# Side-chain requirements of a nanobody against an Arthrobacter Hpt domain-containing protein

The target, an Hpt domain-containing protein from Arthrobacter: MTAVKERQITRTLTSAAALNELSEQMGREAVRQFVGNYIHMWNGRFERLVTALEEPDYPGAMDVVLSIKISSQMAGALRLAGYALIAQDMVRAADHAGLVSLLDPLQRCGEDTVRALSESLSRL

The starting binder, a 116-residue nanobody: QLQLVESGGGLVQAGGSLRLSCTASGSVSSMGWFRQGPGKEREFVAYIIVKNGNTYYADSVKGRFTISRDNAKNTLYLQMNSLKSEDTAVYYCAALGRGRGRRFVWGKGTRVTVSS

Predicted complex (target, then binder):
Amino acid sequence: MTAVKERQITRTLTSAAALNELSEQMGREAVRQFVGNYIHMWNGRFERLVTALEEPDYPGAMDVVLSIKISSQMAGALRLAGYALIAQDMVRAADHAGLVSLLDPLQRCGEDTVRALSESLSRL
Amino acid sequence: QLQLVESGGGLVQAGGSLRLSCTASGSVSSMGWFRQGPGKEREFVAYIIVKNGNTYYADSVKGRFTISRDNAKNTLYLQMNSLKSEDTAVYYCAALGRGRGRRFVWGKGTRVTVSS
């Protein structure tokens, strides 16, 4: 797990370039709304993942992991997108032990990401 | 704020047994054990889901370790049999609290040393 995690996870938490590109495509106000919604949804997404694993509901877990991955890629949340990629592989393999082991670092990364994007949002 | 207190660690000879305990201060939805051996990263050992009783084990401990829970005492157990030197580690209790805004919480750990 550690070696796979290091190969697939960027050290960069968030990318300003990604938000700038999105702003060029959608406009500043649309990006502000997208980032605000992303911030608002994070805790619910994490809760959906935990609930799916407790059943277990691996199709439901995959749905939320893909939601995290895609929205994080769009928001420039590179590290969280990296964790979501690892989680995607684990869900595909029904690797429950791996997924439980990932929950703590995933949650901490999400909290750090939300904090960083909240600061960026206040500057937009 | 959920707190976890482990106990039951100690020194034991290879082939021996120990039982670890972990008491939670509040309601939990799942609990488990992780361990960290010398110079190694923390690794999964065993996990139990409170709602349905489902258990999960690392391959390295299957057949030797049994996780269980006393719901009335809010206490998690790990029965460790046929201990090996590679089981030497600090064992950490972990849990997710019940309700919205759940956080993954760790205990301070209890040391298990398996001598040859």

The site is largely helical. Its acidic residues, Glu47, Glu54, Glu55, Asp104 and Glu111, offer charged and hydrogen-bonding partners, while Val50, His96, Ala97 and Val100 offer surface to pack against. Numbering is sequential along each chain and follows no antibody scheme.

All structures and changes in binding are computational predictions that have not been checked by experiment. Each trial makes one swap in the parent, the best binder up to that point.

## Framework and loop contacts

Trial 1 makes the swap Y56S, which is predicted to be tolerated, ranking about level with the parent. Binder Tyr56 rests against target His96, whereas serine finds no steady partner. The pose shifts: binder Ser30 takes up contact with His96, and binder Ile49 and Asn52 let go of target Glu54. These changes may offset one another. The parent keeps its tyrosine.

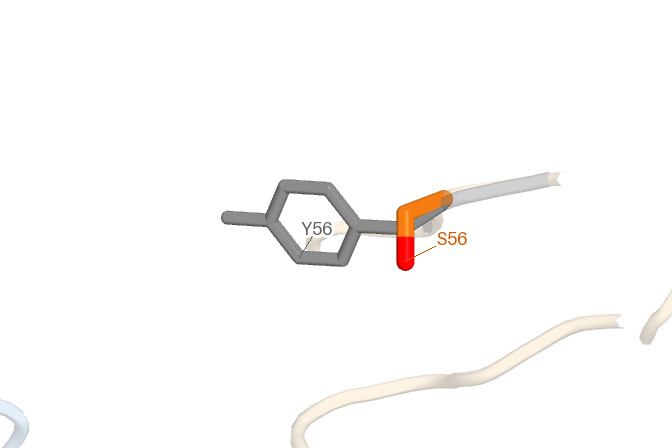
Y56S, with the old binder laid onto the new pose, the old side chain gray and the new orange; target residues, blue in close-ups, are too distant to be drawn here. The close-ups each come from a single predicted structure, whose polar contacts are dashed; the discussion ignores those that don't recur across predictions.

In trial 2, R102T ranks far worse. Binder Arg102 forms salt bridges with target Glu47 and Glu54, hydrogen-bonds to Thr51 and lies against Val50. With threonine, the binder cannot be placed reliably, probably because a short, neutral side chain cannot span the two carboxylates.

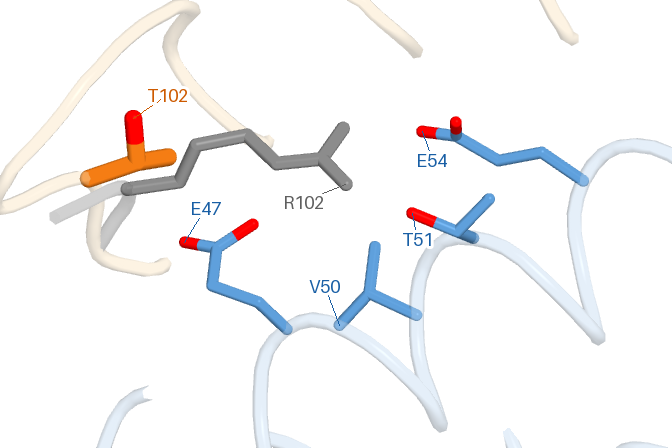
R102T laid onto the parent's pose, with target Glu47, Val50, Thr51 and Glu54.

M31S, in trial 3, is predicted to strengthen binding and becomes part of the parent. Neither methionine nor serine holds a steady contact with the target. Elsewhere, binder Phe44 gains packing against target Val100, and binder Arg102 loses its hydrogen bond to target Thr51. The benefit is presumably indirect, and the contacts do not clearly explain it.

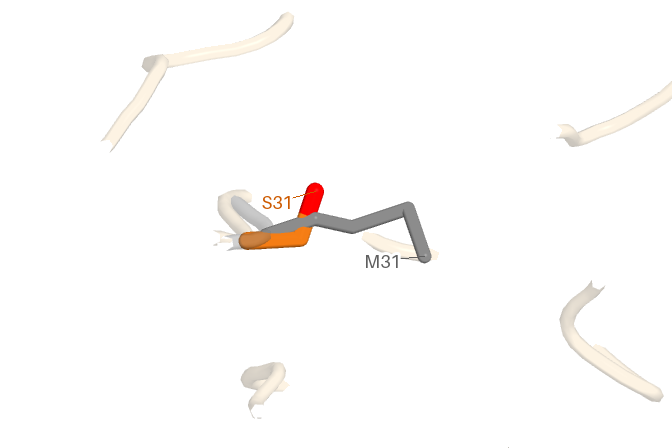
M31S, with no target residue near enough to be drawn.

## Around target Glu54 and Glu55

The swap in trial 4, I49R, is predicted to be highly damaging. Binder Ile49 packs against target Glu54, and the arginine variant has no dependable pose. Although a positive charge might seem to suit this acidic neighborhood, the position may have room only for a compact side chain.

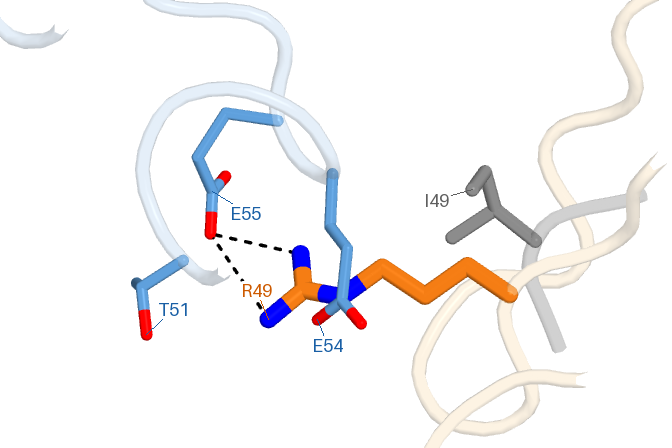
I49R beside target Thr51, Glu54 and Glu55.

Trial 5 introduces K51Q, and the design ranks much lower. Binder Lys51 forms a salt bridge with target Glu55. Glutamine can still donate hydrogen bonds but carries no charge, and the binder's placement becomes uncertain, which suggests that the ion pair itself matters.

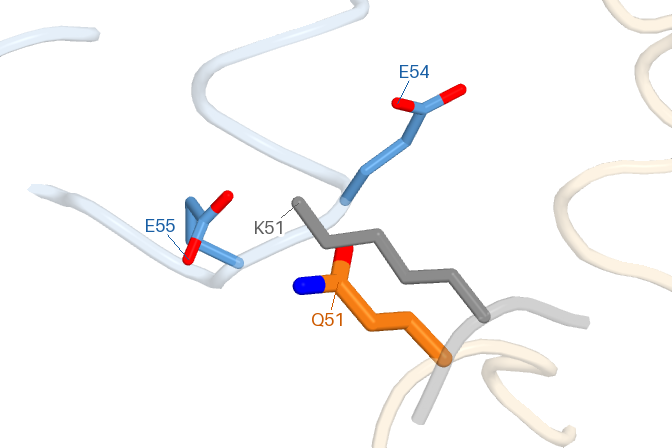
K51Q beside target Glu54 and Glu55.

## The helix bearing target Gln107

In trial 6, F104I is predicted to weaken binding greatly. Binder Phe104 lies against target Asp104, and a backbone hydrogen bond links it to target Gln107. No reliable complex emerges with isoleucine. Both residues are hydrophobic, so shape is the likelier cause: isoleucine branches at the β-carbon, right beside that bonded backbone.

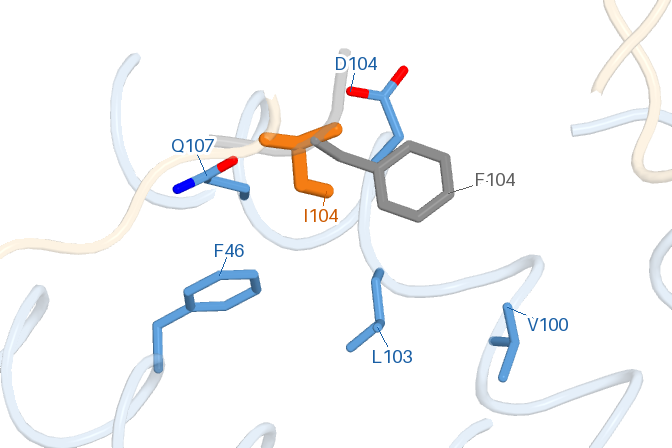
F104I among target Phe46, Val100, Leu103, Asp104 and Gln107.

R103S ranks far worse in trial 7. Binder Arg103 pairs with target Glu111, and serine has neither the length nor the charge to do so. The pose is left unresolved, consistent with this salt bridge helping to anchor the binder's CDR3 loop.

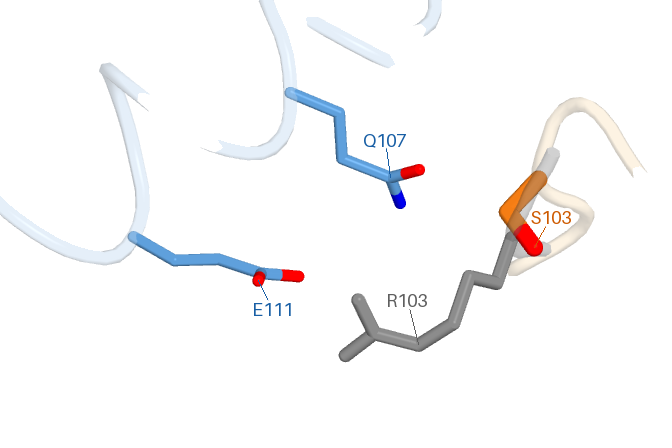
R103S with target Gln107 and Glu111.

## Near target Pro56 and His96

Trial 8 tests N54Q, which is predicted to diminish binding sharply. Binder Asn54 only grazes target Glu55 and Pro56, and glutamine brushes Pro56 alone. Yet the pose shifts. Binder Ile49 moves from target Glu54 to His96, binder Asn52 loses its hydrogen bond to the Glu54 backbone, and binder Phe44 leaves target Val100. One extra methylene seems to unsettle the wider interface more than new packing elsewhere can repay.

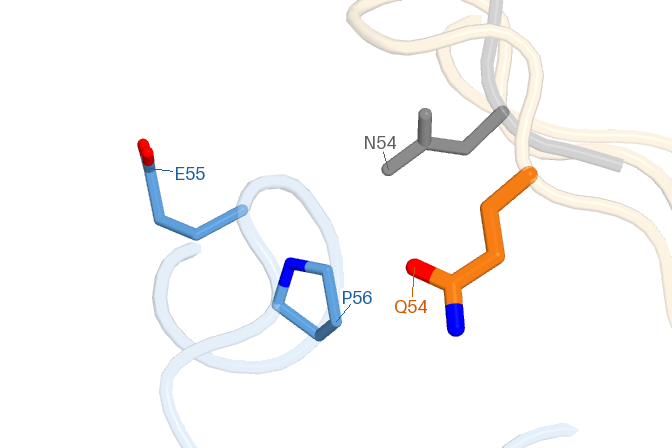
N54Q next to target Glu55 and Pro56.

With Y56L, trial 9 ranks far lower than the parent. The ring of binder Tyr56 packs against target His96, while leucine yields no trustworthy pose. Hydrophobic bulk alone apparently cannot stand in for the flat aromatic ring.

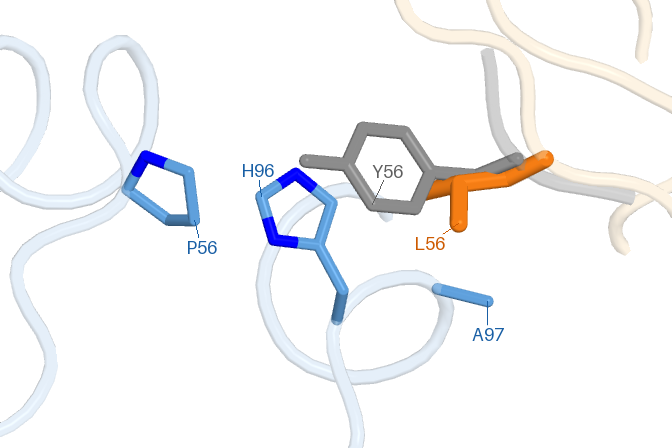
Y56L with target Pro56, His96 and Ala97.

## Between target Val50 and Leu103

In trial 10, F104L is predicted to be advantageous, and it joins M31S in the parent. Binder Leu104 keeps the packing against target Asp104 and the backbone hydrogen bond to Gln107, and also reaches target Leu103. Binder Ser30 gains contact with target Glu54, and binder Arg42 a salt bridge with target Asp104. In exchange, binder Phe34 leaves target Ser101, and binder Arg102 gives up its salt bridge with target Glu47 and its packing against Val50. Leucine, like phenylalanine, is unbranched at the β-carbon, and its smaller end may seat more closely.

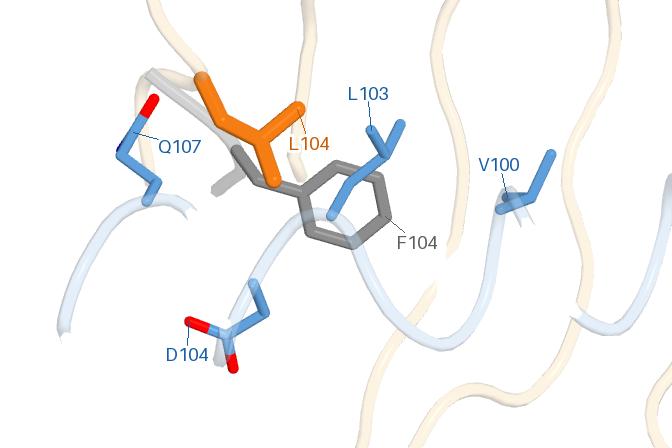
F104L among target Val100, Leu103, Asp104 and Gln107.

L96Y, the swap in trial 11, ranks much worse. Binder Leu96 touches target Val50, and tyrosine extends this contact to target Phe46 and Leu103. However, binder Leu104 loses its own contact with Leu103. The larger ring may crowd a space that is already well filled, or bury its hydroxyl without a partner.

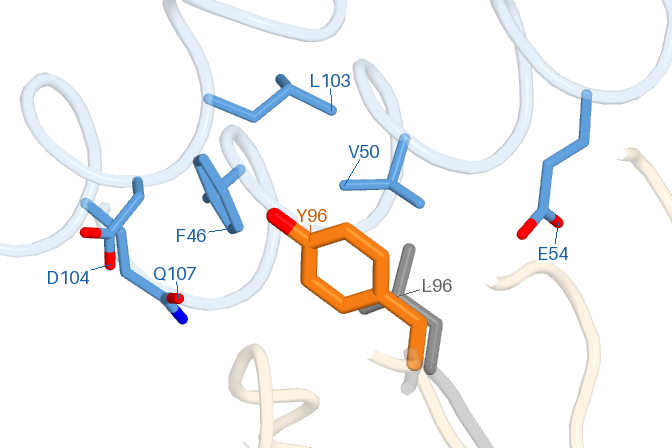
L96Y with nearby target residues, including Phe46, Val50 and Leu103.

## Across the helical face, from target Glu47 to His96

Trial 12 makes G101S, predicted to be severely damaging. Binder Gly101 makes a backbone hydrogen bond to target Glu47, and with serine the complex is no longer well defined. The loop may need a backbone conformation that favors glycine, or may lack room for a side chain.

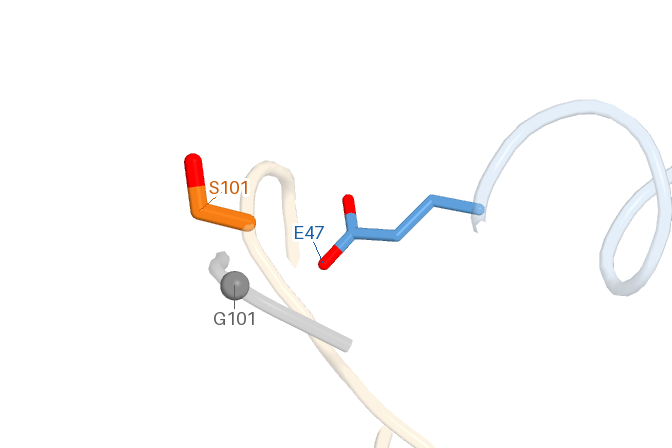
G101S beside target Glu47.

Y56N ranks far lower in trial 13. In the current parent, binder Tyr56 covers both target His96 and Ala97. Asparagine gives no settled pose, so its polar amide seems a poor substitute for that packing surface.

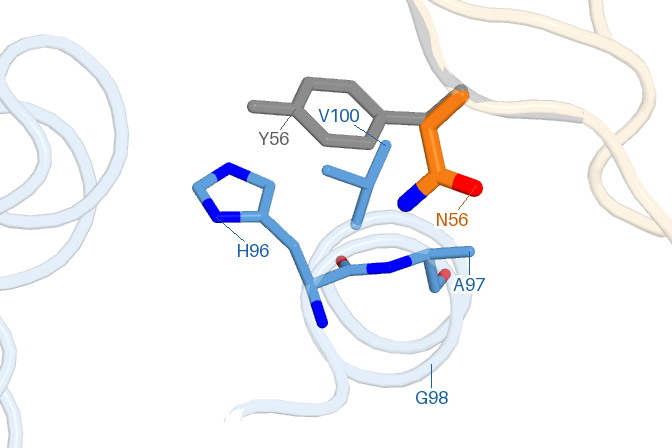
Y56N laid onto the parent's pose, with target His96, Ala97, Gly98 and Val100.

For L104V, in trial 14, binding is predicted to weaken greatly. Binder Leu104 contacts target Leu103, Asp104 and Gln107, but the valine variant cannot be positioned with confidence. Valine is shorter and, like isoleucine, β-branched, which supports the inference that bulk next to the backbone is unwelcome here.

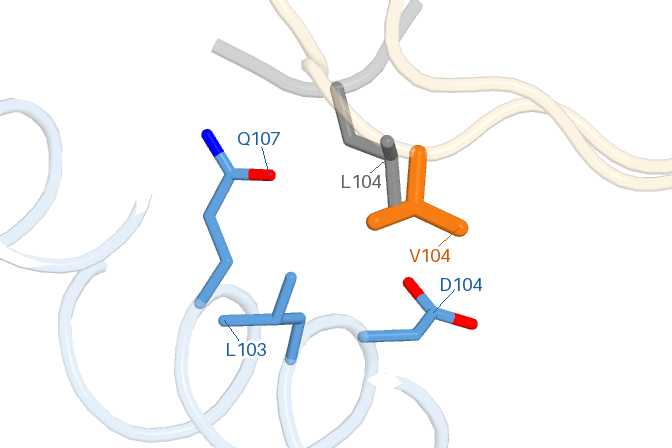
L104V with target Leu103, Asp104 and Gln107.

Trial 15 brings Y56D, which ranks much worse. The binder's ring against target His96 and Ala97 gives way to a short carboxylate, and no reliable arrangement is found. Lost packing may contribute, as may a negative charge brought toward an acidic site.

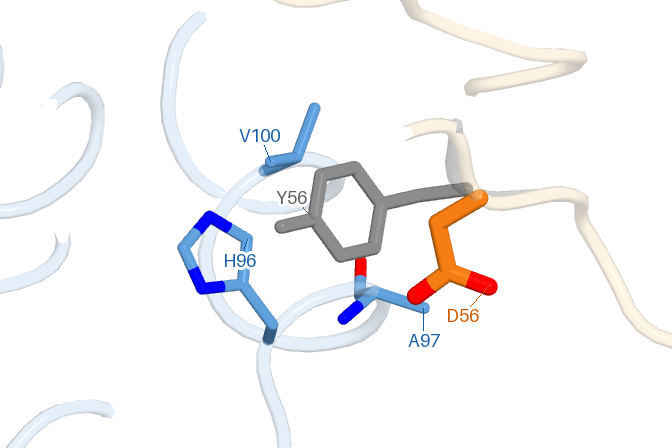
Y56D laid onto the parent's pose, with target His96, Ala97 and Val100.

In trial 16, R102Q is predicted to diminish binding steeply. Binder Arg102 still contacts target Glu47, hydrogen-bonds to Thr51 and forms a salt bridge with Glu54. Glutamine reaches farther than threonine, yet it too leaves the pose in doubt, pointing to a need for arginine's charge, its full length, or both.

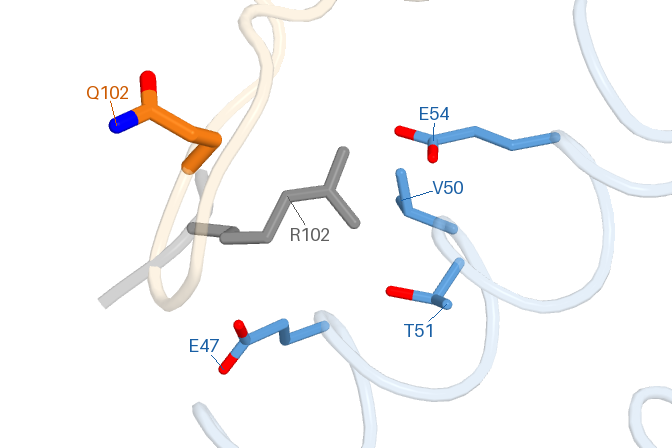
R102Q with target Glu47, Val50, Thr51 and Glu54.

L96I is predicted to boost binding in trial 17 and is carried forward. Binder Ile96 packs against target Val50 just as leucine does, and binder Arg103 gains packing against target Gln107. Since the two side chains are isomers, the gain plausibly comes from a finer fit without the added bulk of tyrosine.

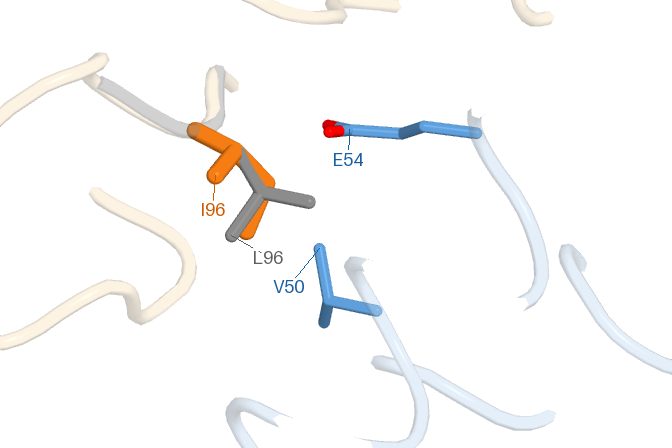
L96I beside target Val50 and Glu54.

Trial 18 tests Y56K, and the variant ranks far lower. Binder Tyr56 lies over target His96 and Ala97, whereas flexible, charged lysine produces no convincing pose. Lost ring packing cannot be the whole explanation at this position, because serine is tolerated, albeit in an earlier parent and with a shifted pose.

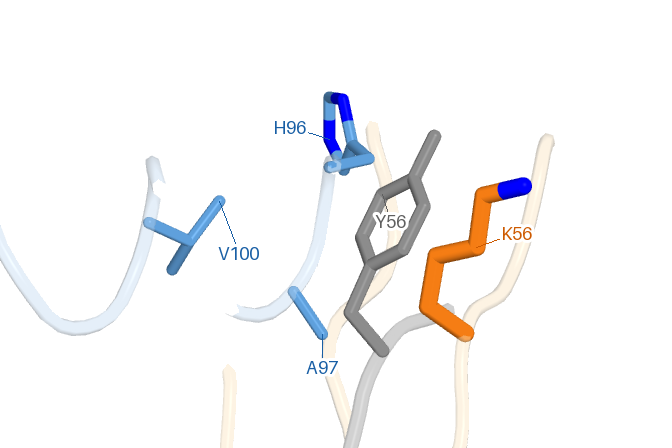
Y56K with target His96, Ala97 and Val100.

## The interface as a whole

The best design carries M31S, F104L and L96I. It ranks far better than the starting nanobody, and its interface is predicted with confidence.

Its sequence: QLQLVESGGGLVQAGGSLRLSCTASGSVSSSGWFRQGPGKEREFVAYIIVKNGNTYYADSVKGRFTISRDNAKNTLYLQMNSLKSEDTAVYYCAAIGRGRGRRLVWGKGTRVTVSS

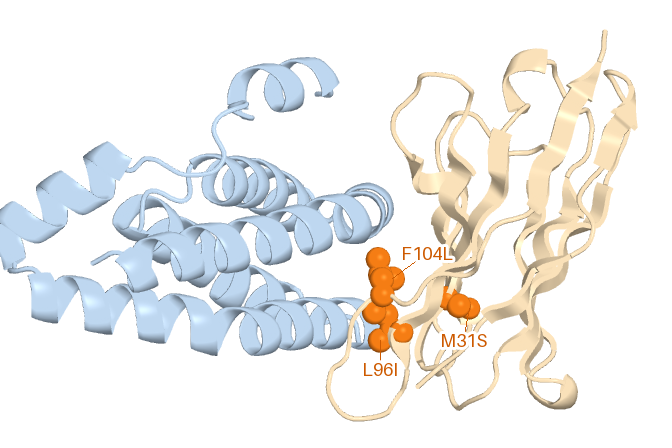
The final complex, with the target pale blue, the binder pale orange and the side chains from M31S, L96I and F104L as orange spheres.

The predictions favor a binder that meets the target's acidic residues with long, positive side chains: Lys51 for target Glu55, Arg102 for target Glu54 and Arg103 for target Glu111. Every neutral replacement tried at these positions ranks far worse. Binder Arg42 also pairs with target Asp104, though no swap tests it.

The nonpolar contacts appear to depend on shape. The favored binder residues are leucine at 104 against target Leu103, isoleucine at 96 against target Val50, isoleucine at 49 against target Glu54, and tyrosine at 56 over target His96 and Ala97. The predictions also favor keeping binder Gly101 and Asn54, and placing serine at 31, although the latter two make little or no direct contact.

On the binder, the predictions argue against β-branching at 104, a large ring at 96, arginine at 49, and even modest enlargement at 54 or 101. At 56, leucine, asparagine, aspartate and lysine are all disfavored, and serine offers no predicted gain.